Interviewer: The target is a GapR-like DNA-binding domain-containing protein from Alphaproteobacteria.

Its sequence is: MGGGSVAADELRLLIERAERLEEEKKGIAEDIKDVFAEGKSRGYDTKAMKKIMAIRKKPKEAWQEEESILETYMTALGMI

The starting minibinder is: SEIEEKIEILKRILYLAVDAQYDFLKYVLKGLENGNLSKDQKIKLIQDRQAFVRDSDAVFNSIVDIIEALDEILDQQ

Co-folded model of the target and the binder:
Amino acid sequence: MGGGSVAADELRLLIERAERLEEEKKGIAEDIKDVFAEGKSRGYDTKAMKKIMAIRKKPKEAWQEEESILETYMTALGMI
Amino acid sequence: SEIEEKIEILKRILYLAVDAQYDFLKYVLKGLENGNLSKDQKIKLIQDRQAFVRDSDAVFNSIVDIIEALDEILDQQ
């Protein structure tokens, strides 16, 4: 609207931007769901897929190094 | 939607579960390195870590099942 409505126009534009981004996010979520459905149809375990994604958010070197150290202890203790 | 919000929360819990496994690994290594533990106590600590991973994976897998069920509900809308 007029002068007192400049803030109302700004708010409306911000809301509309957020709504468009939410719709885009929904589309991306559907695409990700489709990827898992395809993986399942090809015989992959979707639980393993999700776990791998979560593991890969960690620095790979750090986790692998610490697992190697644990393996060294297990060997010394006769557990492996 | 409310279902979509629940799914997002569950997805965050999946990452927290993996974070917990990593943090427990670090805790175990610190105990093995700096602790005055007997051989049997070290073995027990490592076995506790292995049991935690098994239990955490079971919970992780159950949450994935729930997410997939909720995704199916969304497909019906």

Designer: All the structures and binding effects we discuss are computed, and none is measured.

Interviewer: Would K11N count as an affinity-maturing edit to the binder?

Designer: Yes, it matures predicted affinity. K11, in the binder's first helix, has no stable partner, whereas N11 hydrogen-bonds to target K50. Replacing a positive side chain with a neutral, polar one plausibly suits that lysine. Elsewhere, binder E8 gains a salt bridge to target K25, and the unfavorable approach to target E30 passes from binder D75 to binder E4. This candidate becomes the current lead.

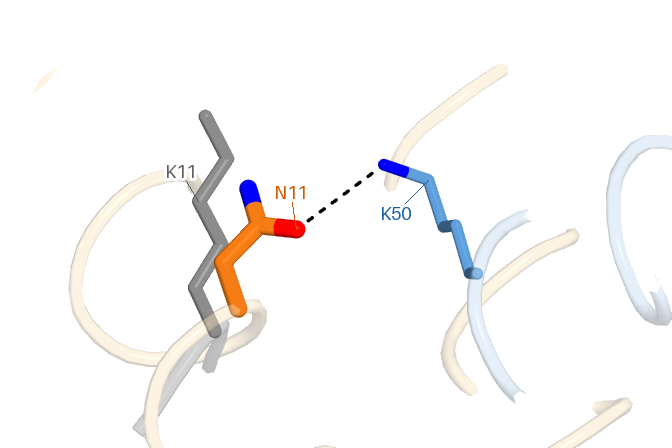
K11N beside target K50, with the old side chain in gray, the new one in orange and the target residue in blue. Dashes in these pictures mark polar contacts in a single prediction; the discussion ignores those that don't recur across predictions.

Interviewer: Does D71E tend to improve or spoil binding?

Designer: It seems to do neither in the predictions. In the second helix, both acids rest against target K33, so the extra reach of glutamate finds nothing new. The current lead keeps D71.

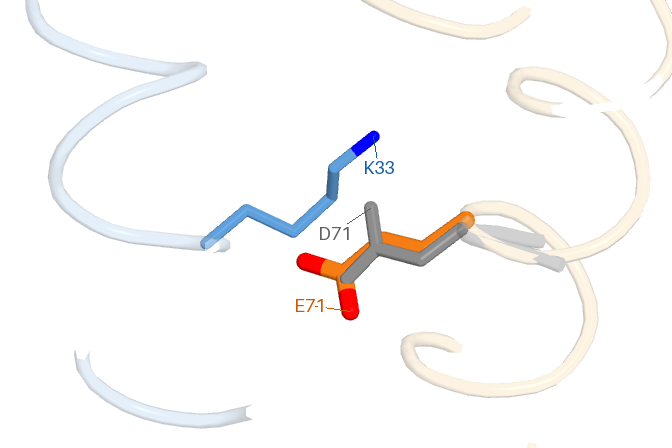
D71E beside target K33.

Interviewer: Does R12K impair binding?

Designer: No, predicted binding is left intact. This first-helix position keeps its positive charge, and neither side chain has a lasting contact with the target. The edit is not kept.

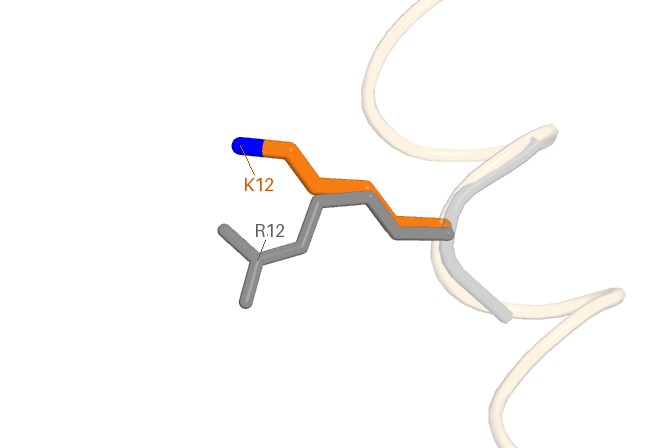
R12K, with no target residue near enough to be drawn.

Interviewer: How would you characterize the outcome of E68A?

Designer: Severely impaired binding is predicted. E68, in the second helix, forms a salt bridge with target K40 and a hydrogen bond with target T46. Alanine can make neither, and the candidate has no reliable placement on the target. I infer that the glutamate anchors this end of the helix, and it stays.

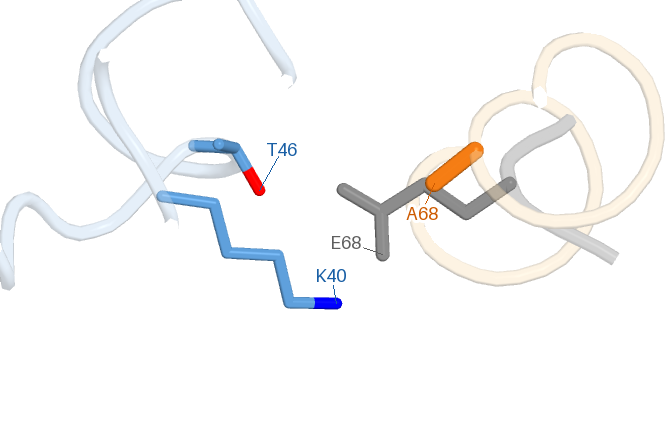
E68A overlaid on the current lead's pose, near target K40 and T46.

Interviewer: Would E68P mature affinity?

Designer: No, it sharply erodes predicted affinity, again leaving no trustworthy bound arrangement. Proline also removes the carboxylate that engages target K40 and T46. It may distort the helix too, but the alanine result suggests that losing those contacts is damaging enough. The current lead stands.

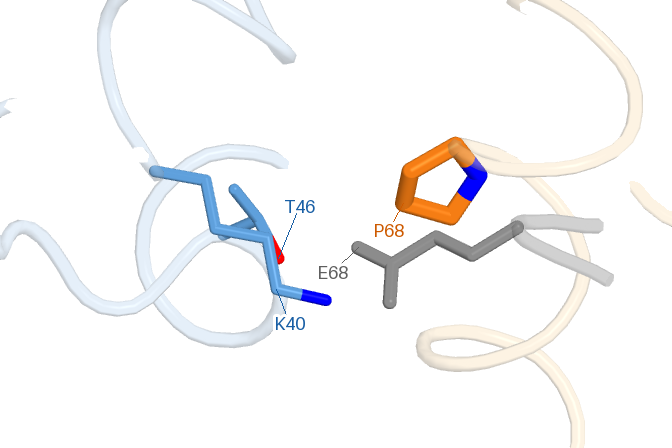
E68P overlaid on the current lead's pose, near target K40 and T46.

Interviewer: Does E8Y+K39M+I43F+N61Q improve binding or spoil it?

Designer: It is predicted to spoil it badly. In the current lead, E8 pairs with target K25, K39 lies against target L77, I43 against target L77 and M79, and N61 against target K47. The candidate cannot be placed with confidence, so its contacts are unknown. A lost salt bridge or crowding by phenylalanine could contribute, but no single edit can be blamed. None is kept.

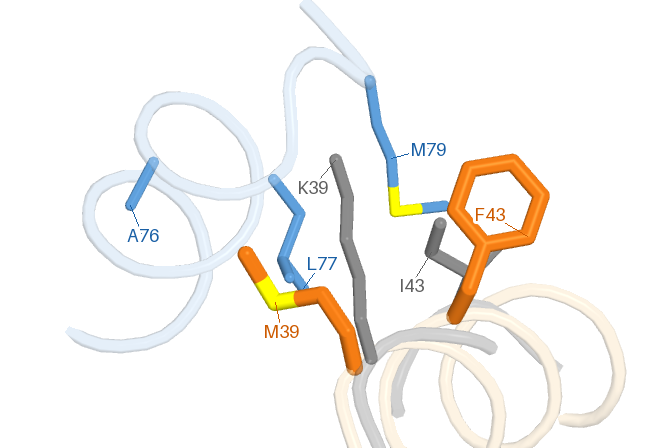
I43F and K39M overlaid on the current lead's pose, near target A76, L77 and M79.

Interviewer: Does Q21I+Y22L+I43L+I46W impair binding?

Designer: Yes, predicted binding is greatly impaired. In the first helix, Q21 touches target W63, while Y22 fits among target K58, A62, W63 and E66 and hydrogen-bonds to that glutamate. In the second, I43 and I46 together cover target L70, M74, L77 and M79. Leucine lacks tyrosine's hydroxyl, and tryptophan may be too large for that patch, but without a dependable bound structure these remain guesses. The candidate is dropped.

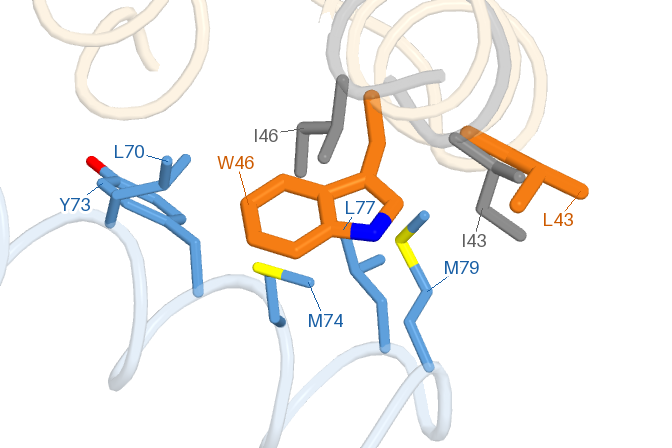
I46W and I43L overlaid on the current lead's pose, near target L70, Y73, M74, L77 and M79.

Interviewer: What is the binding outcome of L74F?

Designer: Essentially unchanged binding is predicted. Leucine at this second-helix position only grazes target K33, and the larger aromatic ring does no more. L74 stays.

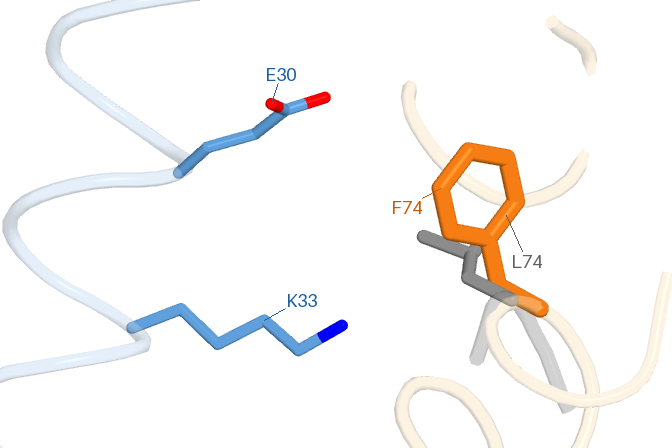
L74F near target E30 and K33.

Interviewer: Is Y15D an affinity-maturing edit?

Designer: No, computed affinity stays flat. Y15, in the first helix, lies against target A54 and K57. Aspartate gives up the alanine contact but still touches the lysine and adds a salt bridge to it. The new charge pair may roughly repay the lost packing. The current lead is unchanged.

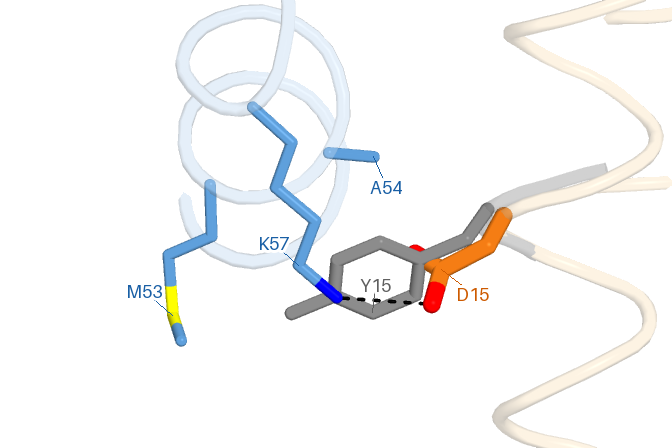
Y15D near target M53, A54 and K57.

Interviewer: Does Y15D+A17I+R49Y+D71E tend to improve or spoil binding?

Designer: It improves predicted binding. D15 again pairs with target K57, and E71 still rests on target K33. In the second helix, R49Y trades a salt bridge with target E67 for a hydrogen bond and adds packing against target L70, which suits a ring with a polar tip. In the first, I17 has no consistent target contact, just like A17, though neighboring V18 now reaches target K51. The credit belongs to the combination, which joins K11N in the current lead.

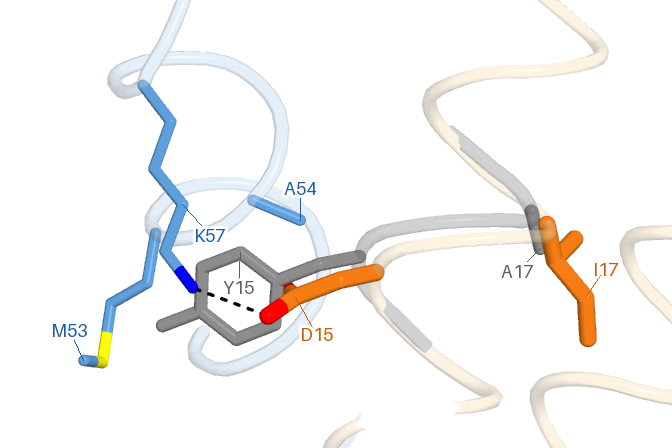
Y15D and A17I, shown with target M53, A54 and K57.

Interviewer: Does Y22N+I46V+Y49R+E71D impair binding?

Designer: Yes, modelled binding is impaired. N22 keeps target K58 but loses target W63 and E66, including the hydrogen bond. V46 keeps target M74 and M79 but falls short of L70. R49 pairs with target E67 and touches L70, while D71 stays on target K33.

Elsewhere, binder V18 and Q21 lose target W63, and binder L29 loses target Y73, although binder K26 gains a salt bridge to target E66. Thinner packing is a likely cause, and the current lead stands.

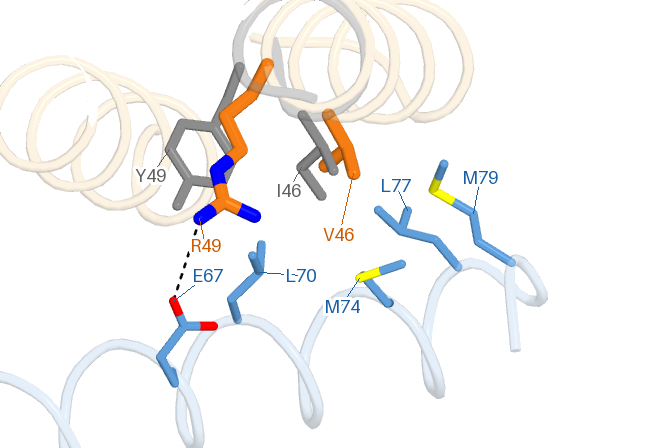
I46V and Y49R near target E67, L70, M74, L77 and M79.

Interviewer: Characterize the outcome of K26R+I46T+D57K+D75N.

Designer: Heavily impaired binding is predicted. Binder R26 only brushes target E66, as the lysine does. The smaller, more polar threonine at binder position 46 keeps target M74 and M79 but loses L70. D57K removes a salt bridge to target K51 and puts a like charge in its place, and D75N reduces a salt bridge with target K33 to a hydrogen bond. Poorer packing and poorer charge matching may both matter. None of these edits is kept.

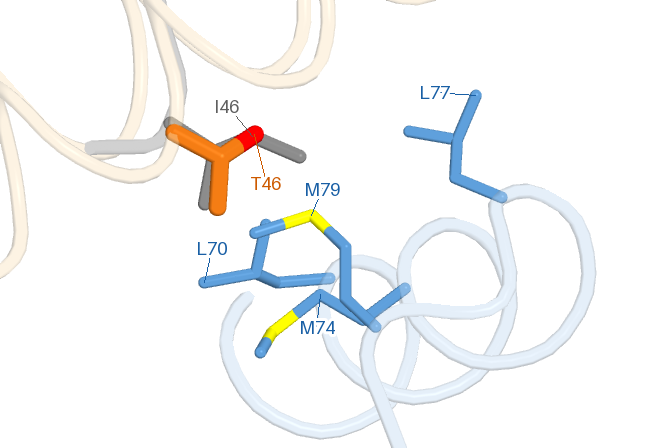
I46T near target L70, M74, L77 and M79.

Interviewer: Would Y49R alone mature affinity?

Designer: No, predicted affinity stays level. Arginine restores the salt bridge to target E67 in place of tyrosine's hydrogen bond and its contact with target L70. That looks like an even trade, so the current lead's advantage does not seem to depend on Y49, though it remains in place.

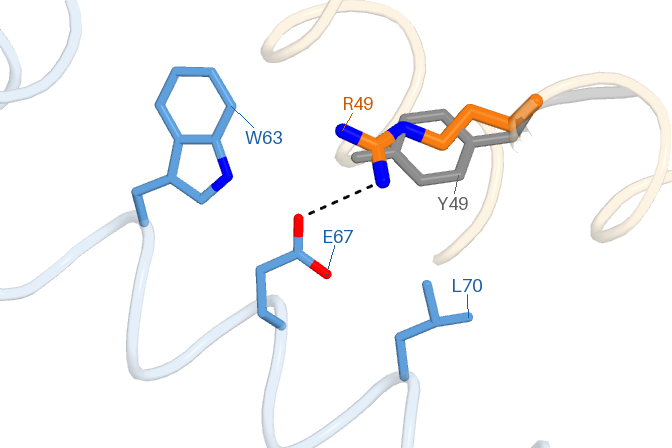
Y49R near target W63, E67 and L70.

Interviewer: Does E71D alone help or spoil binding?

Designer: Neither, by the predictions. Both acids again lie against target K33, and E71 stays. Since Y49R and E71D are each neutral alone, suspicion for the earlier loss falls on Y22N and I46V, without separating the two.

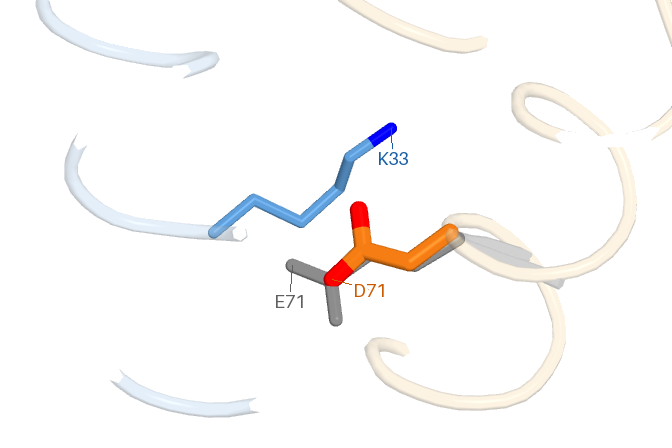
E71D beside target K33.

Interviewer: Does D65E impair binding?

Designer: No, binding is expected to hold. Either acid at this second-helix position forms a salt bridge with target K47. Glutamate adds some packing against that lysine with no evident benefit, so the current lead keeps D65.

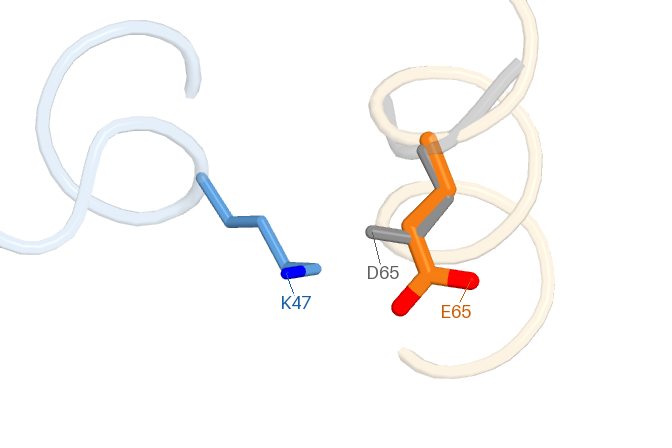
D65E beside target K47.

Interviewer: How does binding fare with the binder's K26R alone?

Designer: It is about the same in the predictions. This first-helix lysine skims target E66, and arginine settles more fully against it, to no clear effect. The edit is not kept, but its neutrality suggests that the large loss with K26R+I46T+D57K+D75N comes from among the other edits.

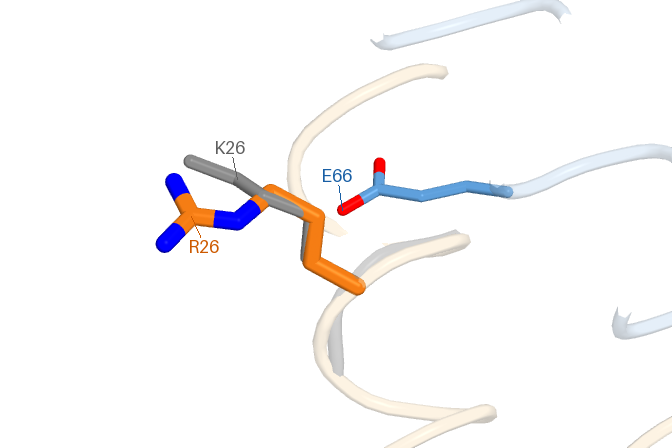
K26R beside target E66.

Interviewer: Would N61D be considered affinity-maturing?

Designer: No, modelled affinity stays flat. Both side chains touch target K47 from the second helix. An acid might seem a natural partner, but no salt bridge appears, perhaps because binder D65 already pairs with that lysine. N61 stays.

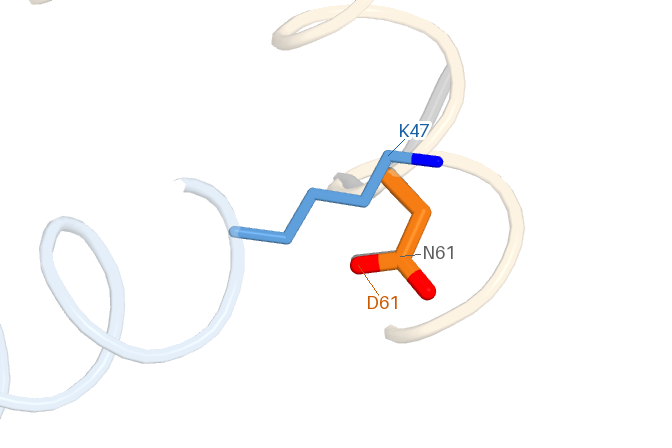
N61D beside target K47.

Interviewer: Which design comes out best overall?

Designer: The one carrying K11N+Y15D+A17I+R49Y+D71E. Its predicted binding is far better than that of the starting design, with moderate confidence in the modelled interface.

Its sequence is: SEIEEKIEILNRILDLIVDAQYDFLKYVLKGLENGNLSKDQKIKLIQDYQAFVRDSDAVFNSIVDIIEALEEILDQQ

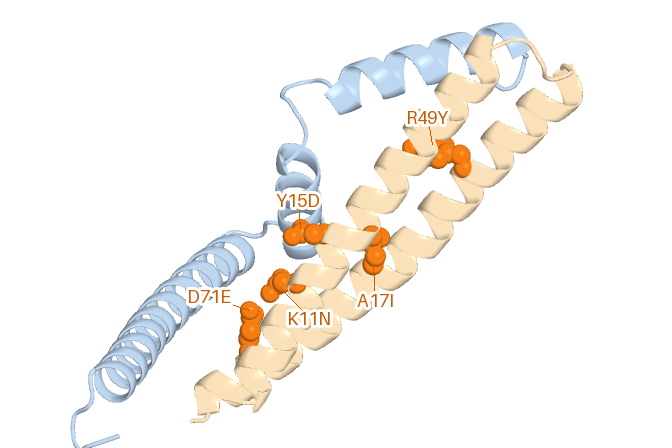
The whole final complex, with the target in pale blue, the binder in pale orange and the side chains that differ from the start as orange spheres.

Interviewer: What does this target want from a binder?

Designer: The predictions favor acids facing its lysines and closely fitted packing over its nonpolar surface. Binder E68, engaging target K40 and T46, has the clearest support, since both replacements do great harm alone. Binder D19, D57, D65 and D75 pair with target K58, K51, K47 and K33 respectively, and either acid serves at binder positions 65 and 71. At position 11, asparagine is favored over lysine opposite target K50, the only gain traced to a single edit.

For packing, the favored design sets V18 and Y22 against target W63, and L25, L29, I43 and I46 along the target's surface from L70 to M79. The case for tyrosine at binder position 22 and a medium-sized hydrophobic side chain at 46 rests on combined edits. Position 15 accepts tyrosine or aspartate, and 49 accepts arginine or tyrosine. The contacts do not settle why Y15D+A17I+R49Y+D71E helps, and A17I is never tested alone.

The predictions argue against removing E68 and, less directly, against shrinking Y22, resizing I46, or reversing and neutralizing the acids that pair with target lysines. They show little to gain from the swaps at marginal binder positions 12, 26 and 74.